# Side-chain swaps at a nanobody interface

The target is a dinitrogenase iron-molybdenum cofactor biosynthesis protein from the Asgard group.

Target sequence: MKIAFPTTSANGLDATIYEHFGRARTFVIVDTKSNEVQNVDNTSEHFGGKQAPPFFLKGLGVTTLICKGLGRKAIVYFEQIGIDVYLTQNNSVKDALSAYKEDKLTLATERDSCKEGRHH

Starting nanobody sequence, numbered sequentially along the chain: QVQLQESGGGLVQSGGSLRLSCAASRNILDLEAIGWYRQAPGNQRELVASILGIDIIIYVDSVKGRFTISRDIAENTVYLQMNSLNPEDTAVYYCKGDYWGEDDLEDYWGKGTQVTVSS

Here is the predicted structure of the unmutated complex.
Amino acid sequence: MKIAFPTTSANGLDATIYEHFGRARTFVIVDTKSNEVQNVDNTSEHFGGKQAPPFFLKGLGVTTLICKGLGRKAIVYFEQIGIDVYLTQNNSVKDALSAYKEDKLTLATERDSCKEGRHH
Amino acid sequence: QVQLQESGGGLVQSGGSLRLSCAASRNILDLEAIGWYRQAPGNQRELVASILGIDIIIYVDSVKGRFTISRDIAENTVYLQMNSLNPEDTAVYYCKGDYWGEDDLEDYWGKGTQVTVSS
Repeated sequence: MKIAFPTTSANGLDATIYEHFGRARTFVIVDTKSNEVQNVDNTSEHFGGKQAPPFFLKGLGVTTLICKGLGRKAIVYFEQIGIDVYLTQNNSVKDALSAYKEDKLTLATERDSCKEGRHH
Repeated sequence: QVQLQESGGGLVQSGGSLRLSCAASRNILDLEAIGWYRQAPGNQRELVASILGIDIIIYVDSVKGRFTISRDIAENTVYLQMNSLNPEDTAVYYCKGDYWGEDDLEDYWGKGTQVTVSS
């Protein structure tokens, strides 16, 4: 399975998870079968030079997103396209991945969106 | 901004057909999702059919086999072909587009078109 993390830099497992999924410049993609770690730039010419939409991760074969926060509509959309979302308080990819593997993260649902933040 | 304009609603007898159109003001390939919702009097708005991303299509169970969603990229238009209509399909039908904003999806709605199915 492939797990995506929105990150501040292309530093693999040592990368810091960026707080805002939609503004992340990079993703770290971890393949749990091979243990391969990739750094992926979050841009696409198909979208007019904007950051790639959530469907971009689907095209990379991602089935799990681990992030610090995500809006309610985005969580529902990810569920519809087959990407599970987990929310973490960990700051590094390494620590969040470890927490996920130890079943310490909870699958996000519509009710688990950014509860005190404003949405668009 | 995305503007959506529905057309094709009307009055039809049970068993009949209608085709709804939704013209979009922006390229529909730039949307994360585009599709149809409906609202009958006294009910919450419910999903009917939607195209997610490039080619994932979902339908609510009650319309499967009767309704078909499609799109024409060149005309920048999404269609809902509604066959074998029954009175329970009576509702205002809305086109909805979902666009990726900064921190979440932003949804855009058309004004709706009335579909009335008489017995």

All structures here are computer models, and all effects on binding are predicted from them rather than measured.

1. The D104N mutant is predicted to perform worse than the template, the best design so far, which at this point is the starting nanobody. In the binder's CDR3 loop, D104 rests against target G71 and K73 and hydrogen-bonds to the backbone of target R72, K73 and A74. These three begin a helix, where exposed backbone amides suit a negative charge. Neutral asparagine probably serves them less well, although the mutant cannot be placed reliably on the target. D104 stays.

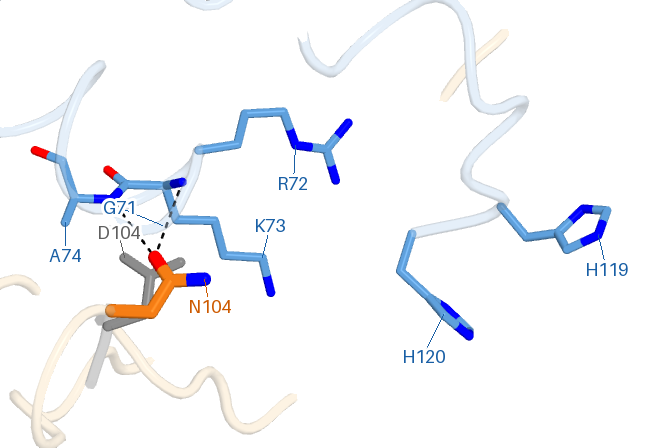
The D104N swap near target G71, R72, K73 and A74, with the old side chain gray, the new one orange and target residues blue. Here and below, any dashes link polar atoms that lie close in one sampled model; the discussion ignores those that don't recur across predictions.

2. Here I56F is examined, and predicted binding is enhanced. In CDR2, I56 lies against target F55 and I81; phenylalanine keeps both contacts and also reaches target K58. The larger ring plausibly covers this nonpolar patch more fully. Elsewhere, binder D103 gains a hydrogen bond to the backbone of target F21, while binder E32 loses one to target Y77. This mutant becomes the template.

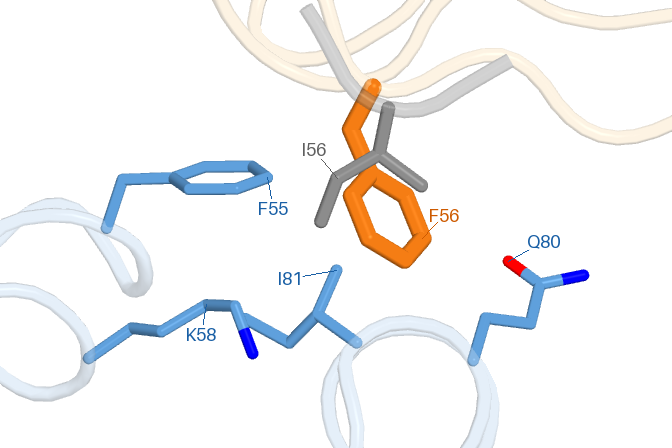
The I56F swap with target F55, K58, Q80 and I81.

3. Against the template, E32A is predicted to make the nanobody a better binder. At this CDR1 position, both residues touch target Y77 and hydrogen-bond to it through their own backbone. No contact is gained, and two nonpolar contacts elsewhere are lost, so the contacts do not explain the improvement. Alanine may avoid the cost of holding a charge beside a largely nonpolar surface. E32A is carried forward.

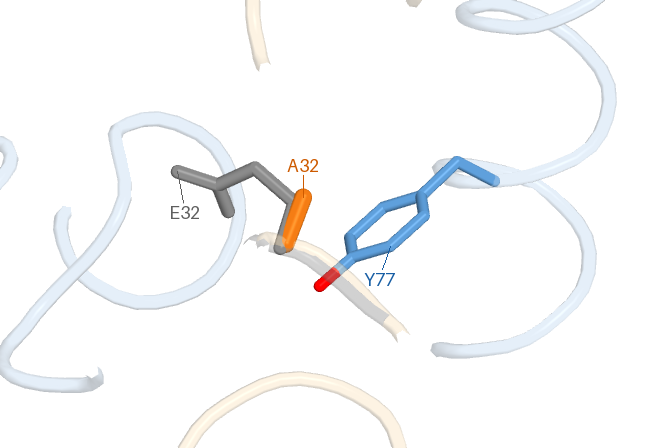
The E32A swap beside target Y77, with the old binder laid onto the new pose.

4. Modeling suggests that, with A33S, F56I and W100M together, the binder gains a great deal of affinity. In CDR3, W100 contacts target H46, A52, P53, P54, A74 and Y77; in the shifted pose, M100 lies against target F21, G22, P54 and A74. Flexible methionine may fit this surface better than a rigid ring, but no swap can be credited alone. Binder residue 33 still only grazes target Y77, and the restored I56 keeps target I81 while giving up F55. Among other changes, binder D30 gains a salt bridge to target K50, and binder A32 meets target P54. All three swaps enter the template.

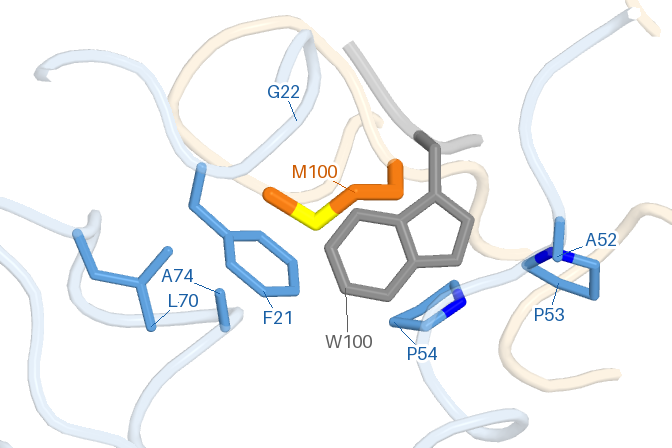
The W100M swap among target F21, G22, P53, P54 and A74.

5. The mutant carrying I54F, I58K and E102G is expected to associate far less readily than the template. Glycine keeps the backbone hydrogen bond to target G22 but loses E102's hydrogen bond to target H20 and salt bridge to target R23. Binder F54 still meets target F55, and binder K58 makes fuller contact with target Q80. The pose shifts, and the salt bridge to target K50 also disappears. The lost polar contacts may matter, though the three effects cannot be separated. The template is unchanged.

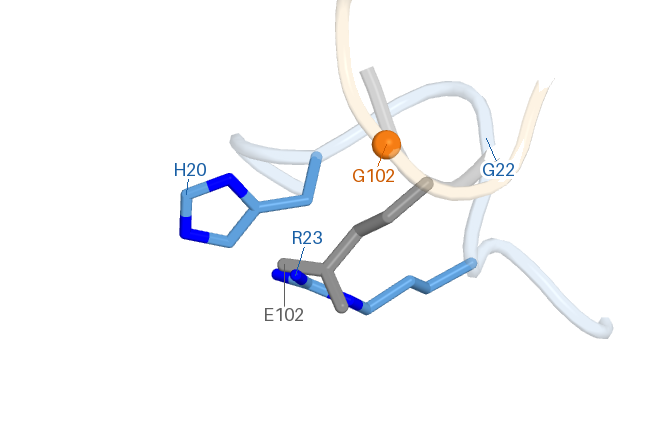
The E102G swap with target H20, G22 and R23.

6. The I54D mutant is predicted to perform on par with the template. Both isoleucine and aspartate at this CDR2 position lie against target F55. Since a short, charged side chain serves about as well, the contact apparently does not depend on hydrophobic burial. The template keeps I54.

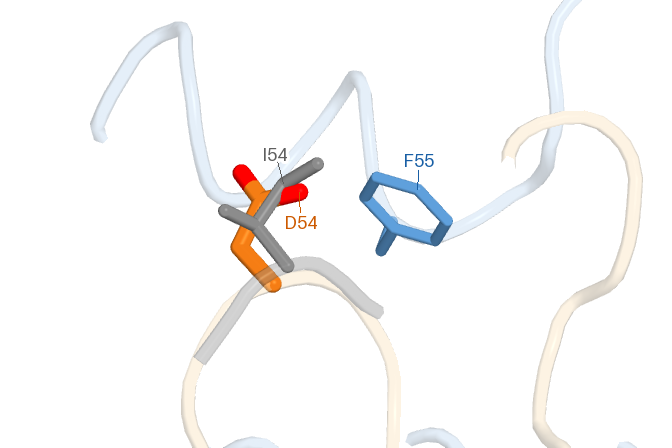
The I54D swap beside target F55.

7. Here L29Y, I58E and E102D are examined together, and modeled binding is diminished. Binder Y29 settles against target F55, which leucine only brushed, while residue 58 remains at the fringe of target Q80. The shorter D102 keeps the bond to target G22 and the salt bridge to R23 but no longer reaches H20. With contacts both gained and lost, the cause is unclear. None of the swaps is kept.

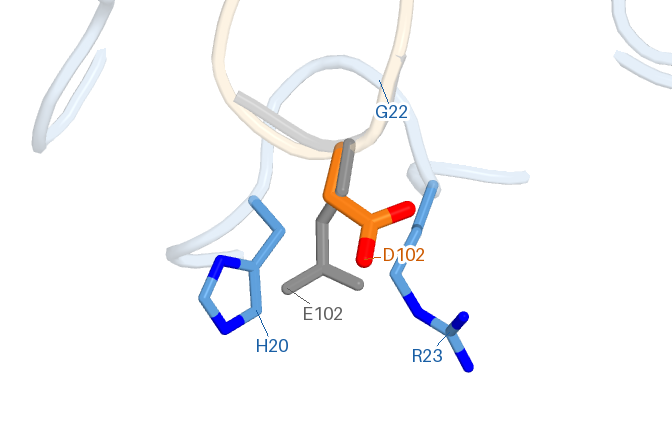
The E102D swap with target H20, G22 and R23.

8. Against the template, G53Q is predicted to leave the nanobody a far poorer binder. G53 in CDR2 scarcely meets target F55 and Y77. Glutamine hydrogen-bonds to the backbone of target K50 and A52 and contacts Q51 and F55, but the pose shifts. Binder A32 loses target P54 and its bond to Y77, and binder L52 loses target I81. Making room for a side chain here seems to cost more than the new bonds repay, and G53 stays.

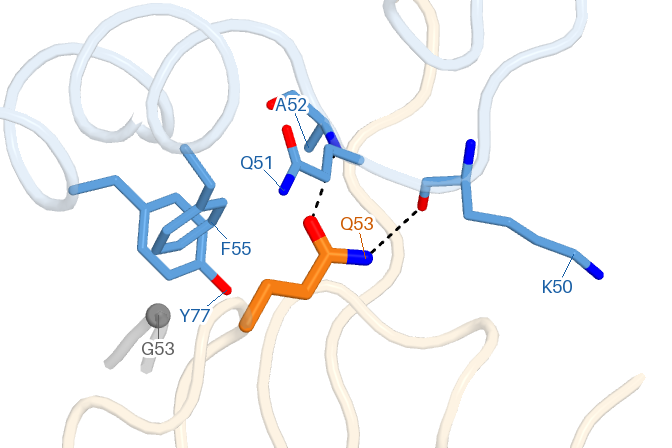
The G53Q swap among target K50, Q51, A52, F55 and Y77.

9. Modeling suggests that, with L52I, I56L and L105I, the binder loses much of its affinity. Binder L52 spans target Y77, Q80 and I81, whereas I52 reaches only Y77. Binder L56 also lets go of target I81, while I105 retains target K73, A74 and Y77. The salt bridge to target K50 is lost as well. Each swap changes only side-chain branching, so shape appears to matter beyond hydrophobicity, perhaps most in CDR2. The template stands.

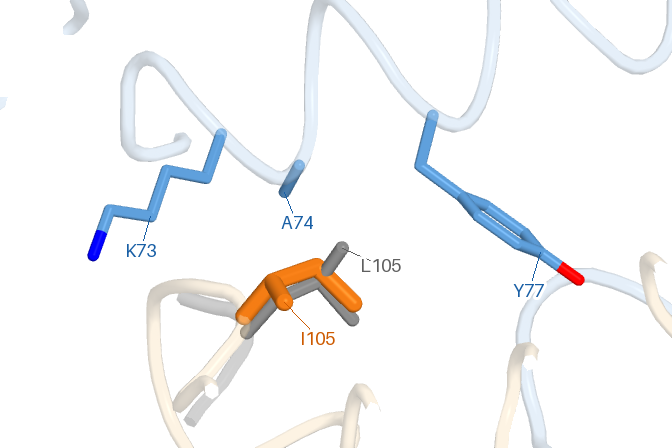
The L105I swap with target K73, A74 and Y77.

10. The G101K mutant is expected to associate about as readily as the template. Glycine and lysine at this CDR3 position each make only marginal contact with target G22. The added side chain probably points into solvent, where it neither helps nor obstructs. G101 is retained.

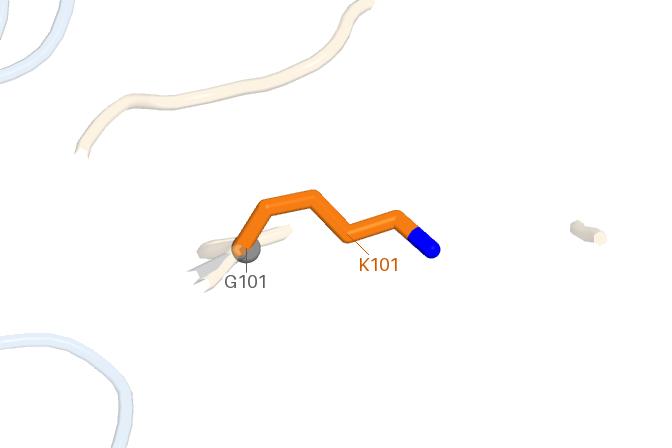
The G101K swap, with no target residue near enough to be drawn.

11. The L52E mutant is predicted to perform far worse than the template. Leucine's contacts with target Y77, Q80 and I81 dwindle to a glancing touch on Y77. Glutamate is costly to withdraw from water and probably cannot replace leucine on this largely nonpolar helix face. As a single swap, this is direct evidence for the importance of binder L52, which stays.

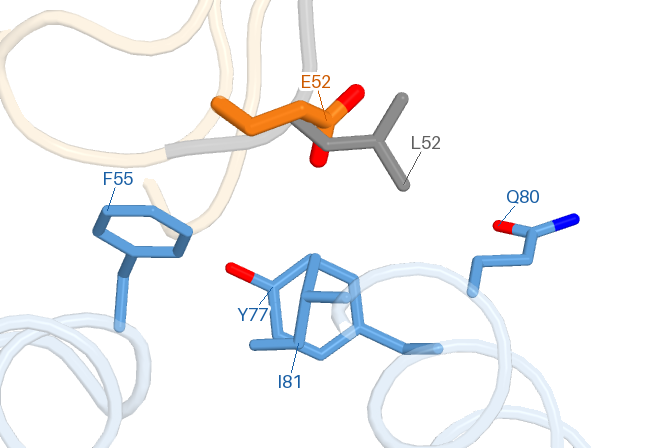
The L52E swap near target F55, Y77, Q80 and I81.

12. Here S33T is examined, and computed binding is greatly diminished. S33 in CDR1 only skims target Y77; threonine presses against target F55 and Y77, but with the binder in a different pose. The extra methyl group may not fit the original arrangement, so more contact at one residue need not improve the whole interface. S33 is kept.

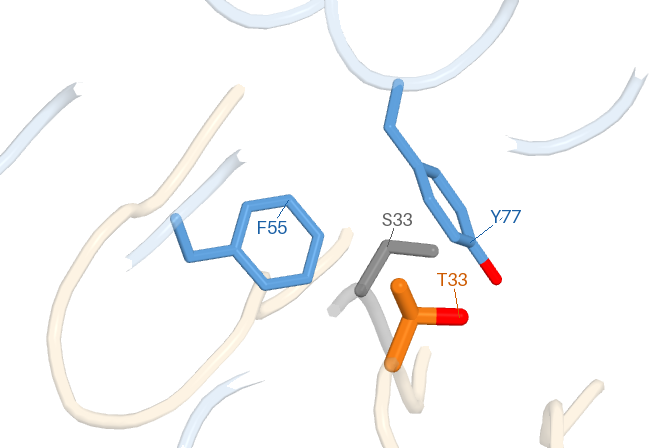
The S33T swap with target F55 and Y77.

13. Against the template, I54R is predicted to make the nanobody a much poorer binder. Arginine leaves target F55 and only grazes target Q51, although binder I56 picks up contact with F55. Because aspartate is tolerated here, polarity alone is an unlikely cause. Arginine's length, or its positive charge in a region containing target K50 and K58, is more plausible. The swap is dropped.

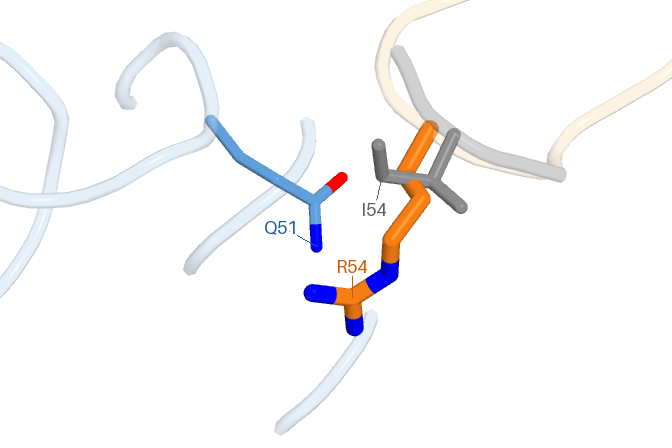
The I54R swap near target Q51, with the old binder laid onto the new pose.

14. Modeling suggests that, with A32L, I54V and D104S, the binder suffers a large loss of affinity. In the template, A32 contacts target P54 and Y77, binder I54 meets target F55, and binder D104 caps the target helix at R72 to A74. The mutant has no dependable pose, so its contacts are unknown. Losing the aspartate is consistent with the D104N result, but crowding by L32 could also contribute. The template is unchanged.

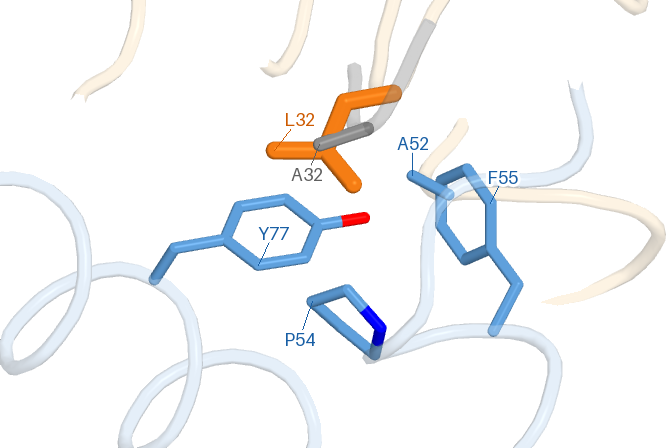
The A32L swap among target A52, P54, F55 and Y77.

15. The mutant with E102D alone is expected to associate about as readily as the template. Aspartate keeps the backbone bond to target G22 and still touches R23, but loses the R23 salt bridge and the contacts with target H20. Those interactions therefore seem dispensable, and the decline in mutant 7 probably involves L29Y, I58E or the combination. E102 remains.

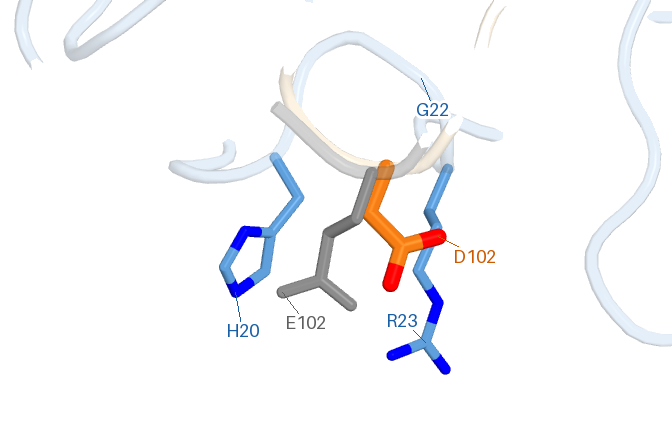
The E102D swap beside target H20, G22 and R23.

16. The mutant combining I58Y, D104I and L105T is predicted to perform far worse than the template. Isoleucine cannot make D104's hydrogen bonds and finds no stable contact. Binder T105 keeps target K73 but loses A74 and Y77, while binder Y58, like I58, hardly meets target Q80. The pose shifts, and binder D30 and A32 lose contacts too. The two CDR3 swaps are the likelier causes, though neither is isolated. None is carried forward.

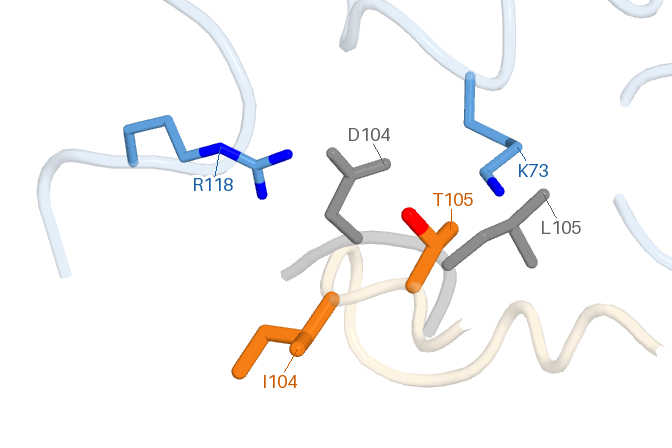
The D104I and L105T swaps near target K73 and R118, with the old binder laid onto the new pose.

17. Here D30Y, I54M and I58T are examined, and predicted binding is diminished. Binder Y30 trades the salt bridge with target K50 for packing against E45 and K50. Binder M54 only brushes target F55, and T58 has no lasting contact. New polar bonds form elsewhere to target E45 and H46, but apparently do not offset the losses, which include binder E102's salt bridge to target R23. The template stands.

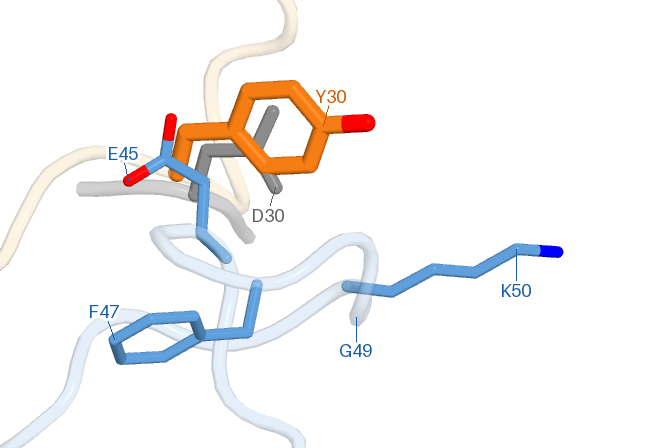
The D30Y swap with target E45, F47, G49 and K50.

The best design overall is mutant 4, which has a confidently modeled interface and is predicted to bind far better than the starting nanobody. It carries E32A, A33S and W100M, position 56 having returned to isoleucine.

Final sequence: QVQLQESGGGLVQSGGSLRLSCAASRNILDLASIGWYRQAPGNQRELVASILGIDIIIYVDSVKGRFTISRDIAENTVYLQMNSLNPEDTAVYYCKGDYMGEDDLEDYWGKGTQVTVSS

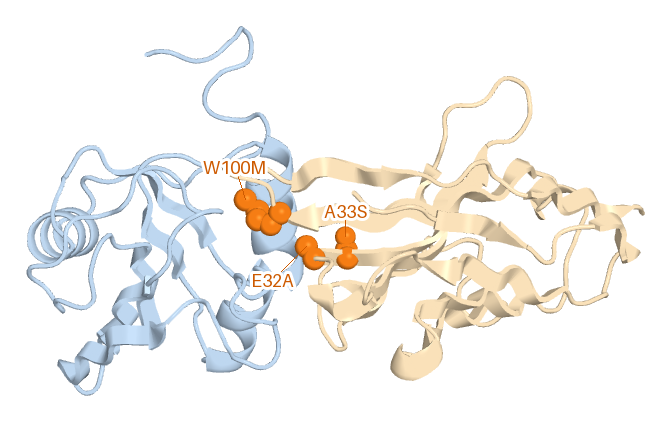
The final complex, with the target pale blue, the binder pale orange and the side chains changed by E32A, A33S and W100M as orange spheres.

The predictions favor a binder that grips the target helix running from R72 to I81 at its start and along its face. At the start, binder position 104 needs aspartate to accept backbone hydrogen bonds, with binder D107 pairing with target K73 nearby. Along the face, leucines at binder positions 52 and 105 cover target A74, Y77 and I81, assisted by a hydrophobic residue at 56.

Around this core, the models favor small residues at binder positions 32, 33 and 53 (alanine, serine and glycine). The best combination also places M100 against target F21, G22, P54 and A74, and acidic residues at 30 and 102 opposite target K50 and R23. Aspartate is tolerated at binder positions 54 and 102, as is lysine at 101.

The predictions argue against removing the charge at binder position 104, placing glutamate at 52 or arginine at 54, and enlarging 33 or 53. Even exchanging leucine and isoleucine at several positions along the helix face is disfavored.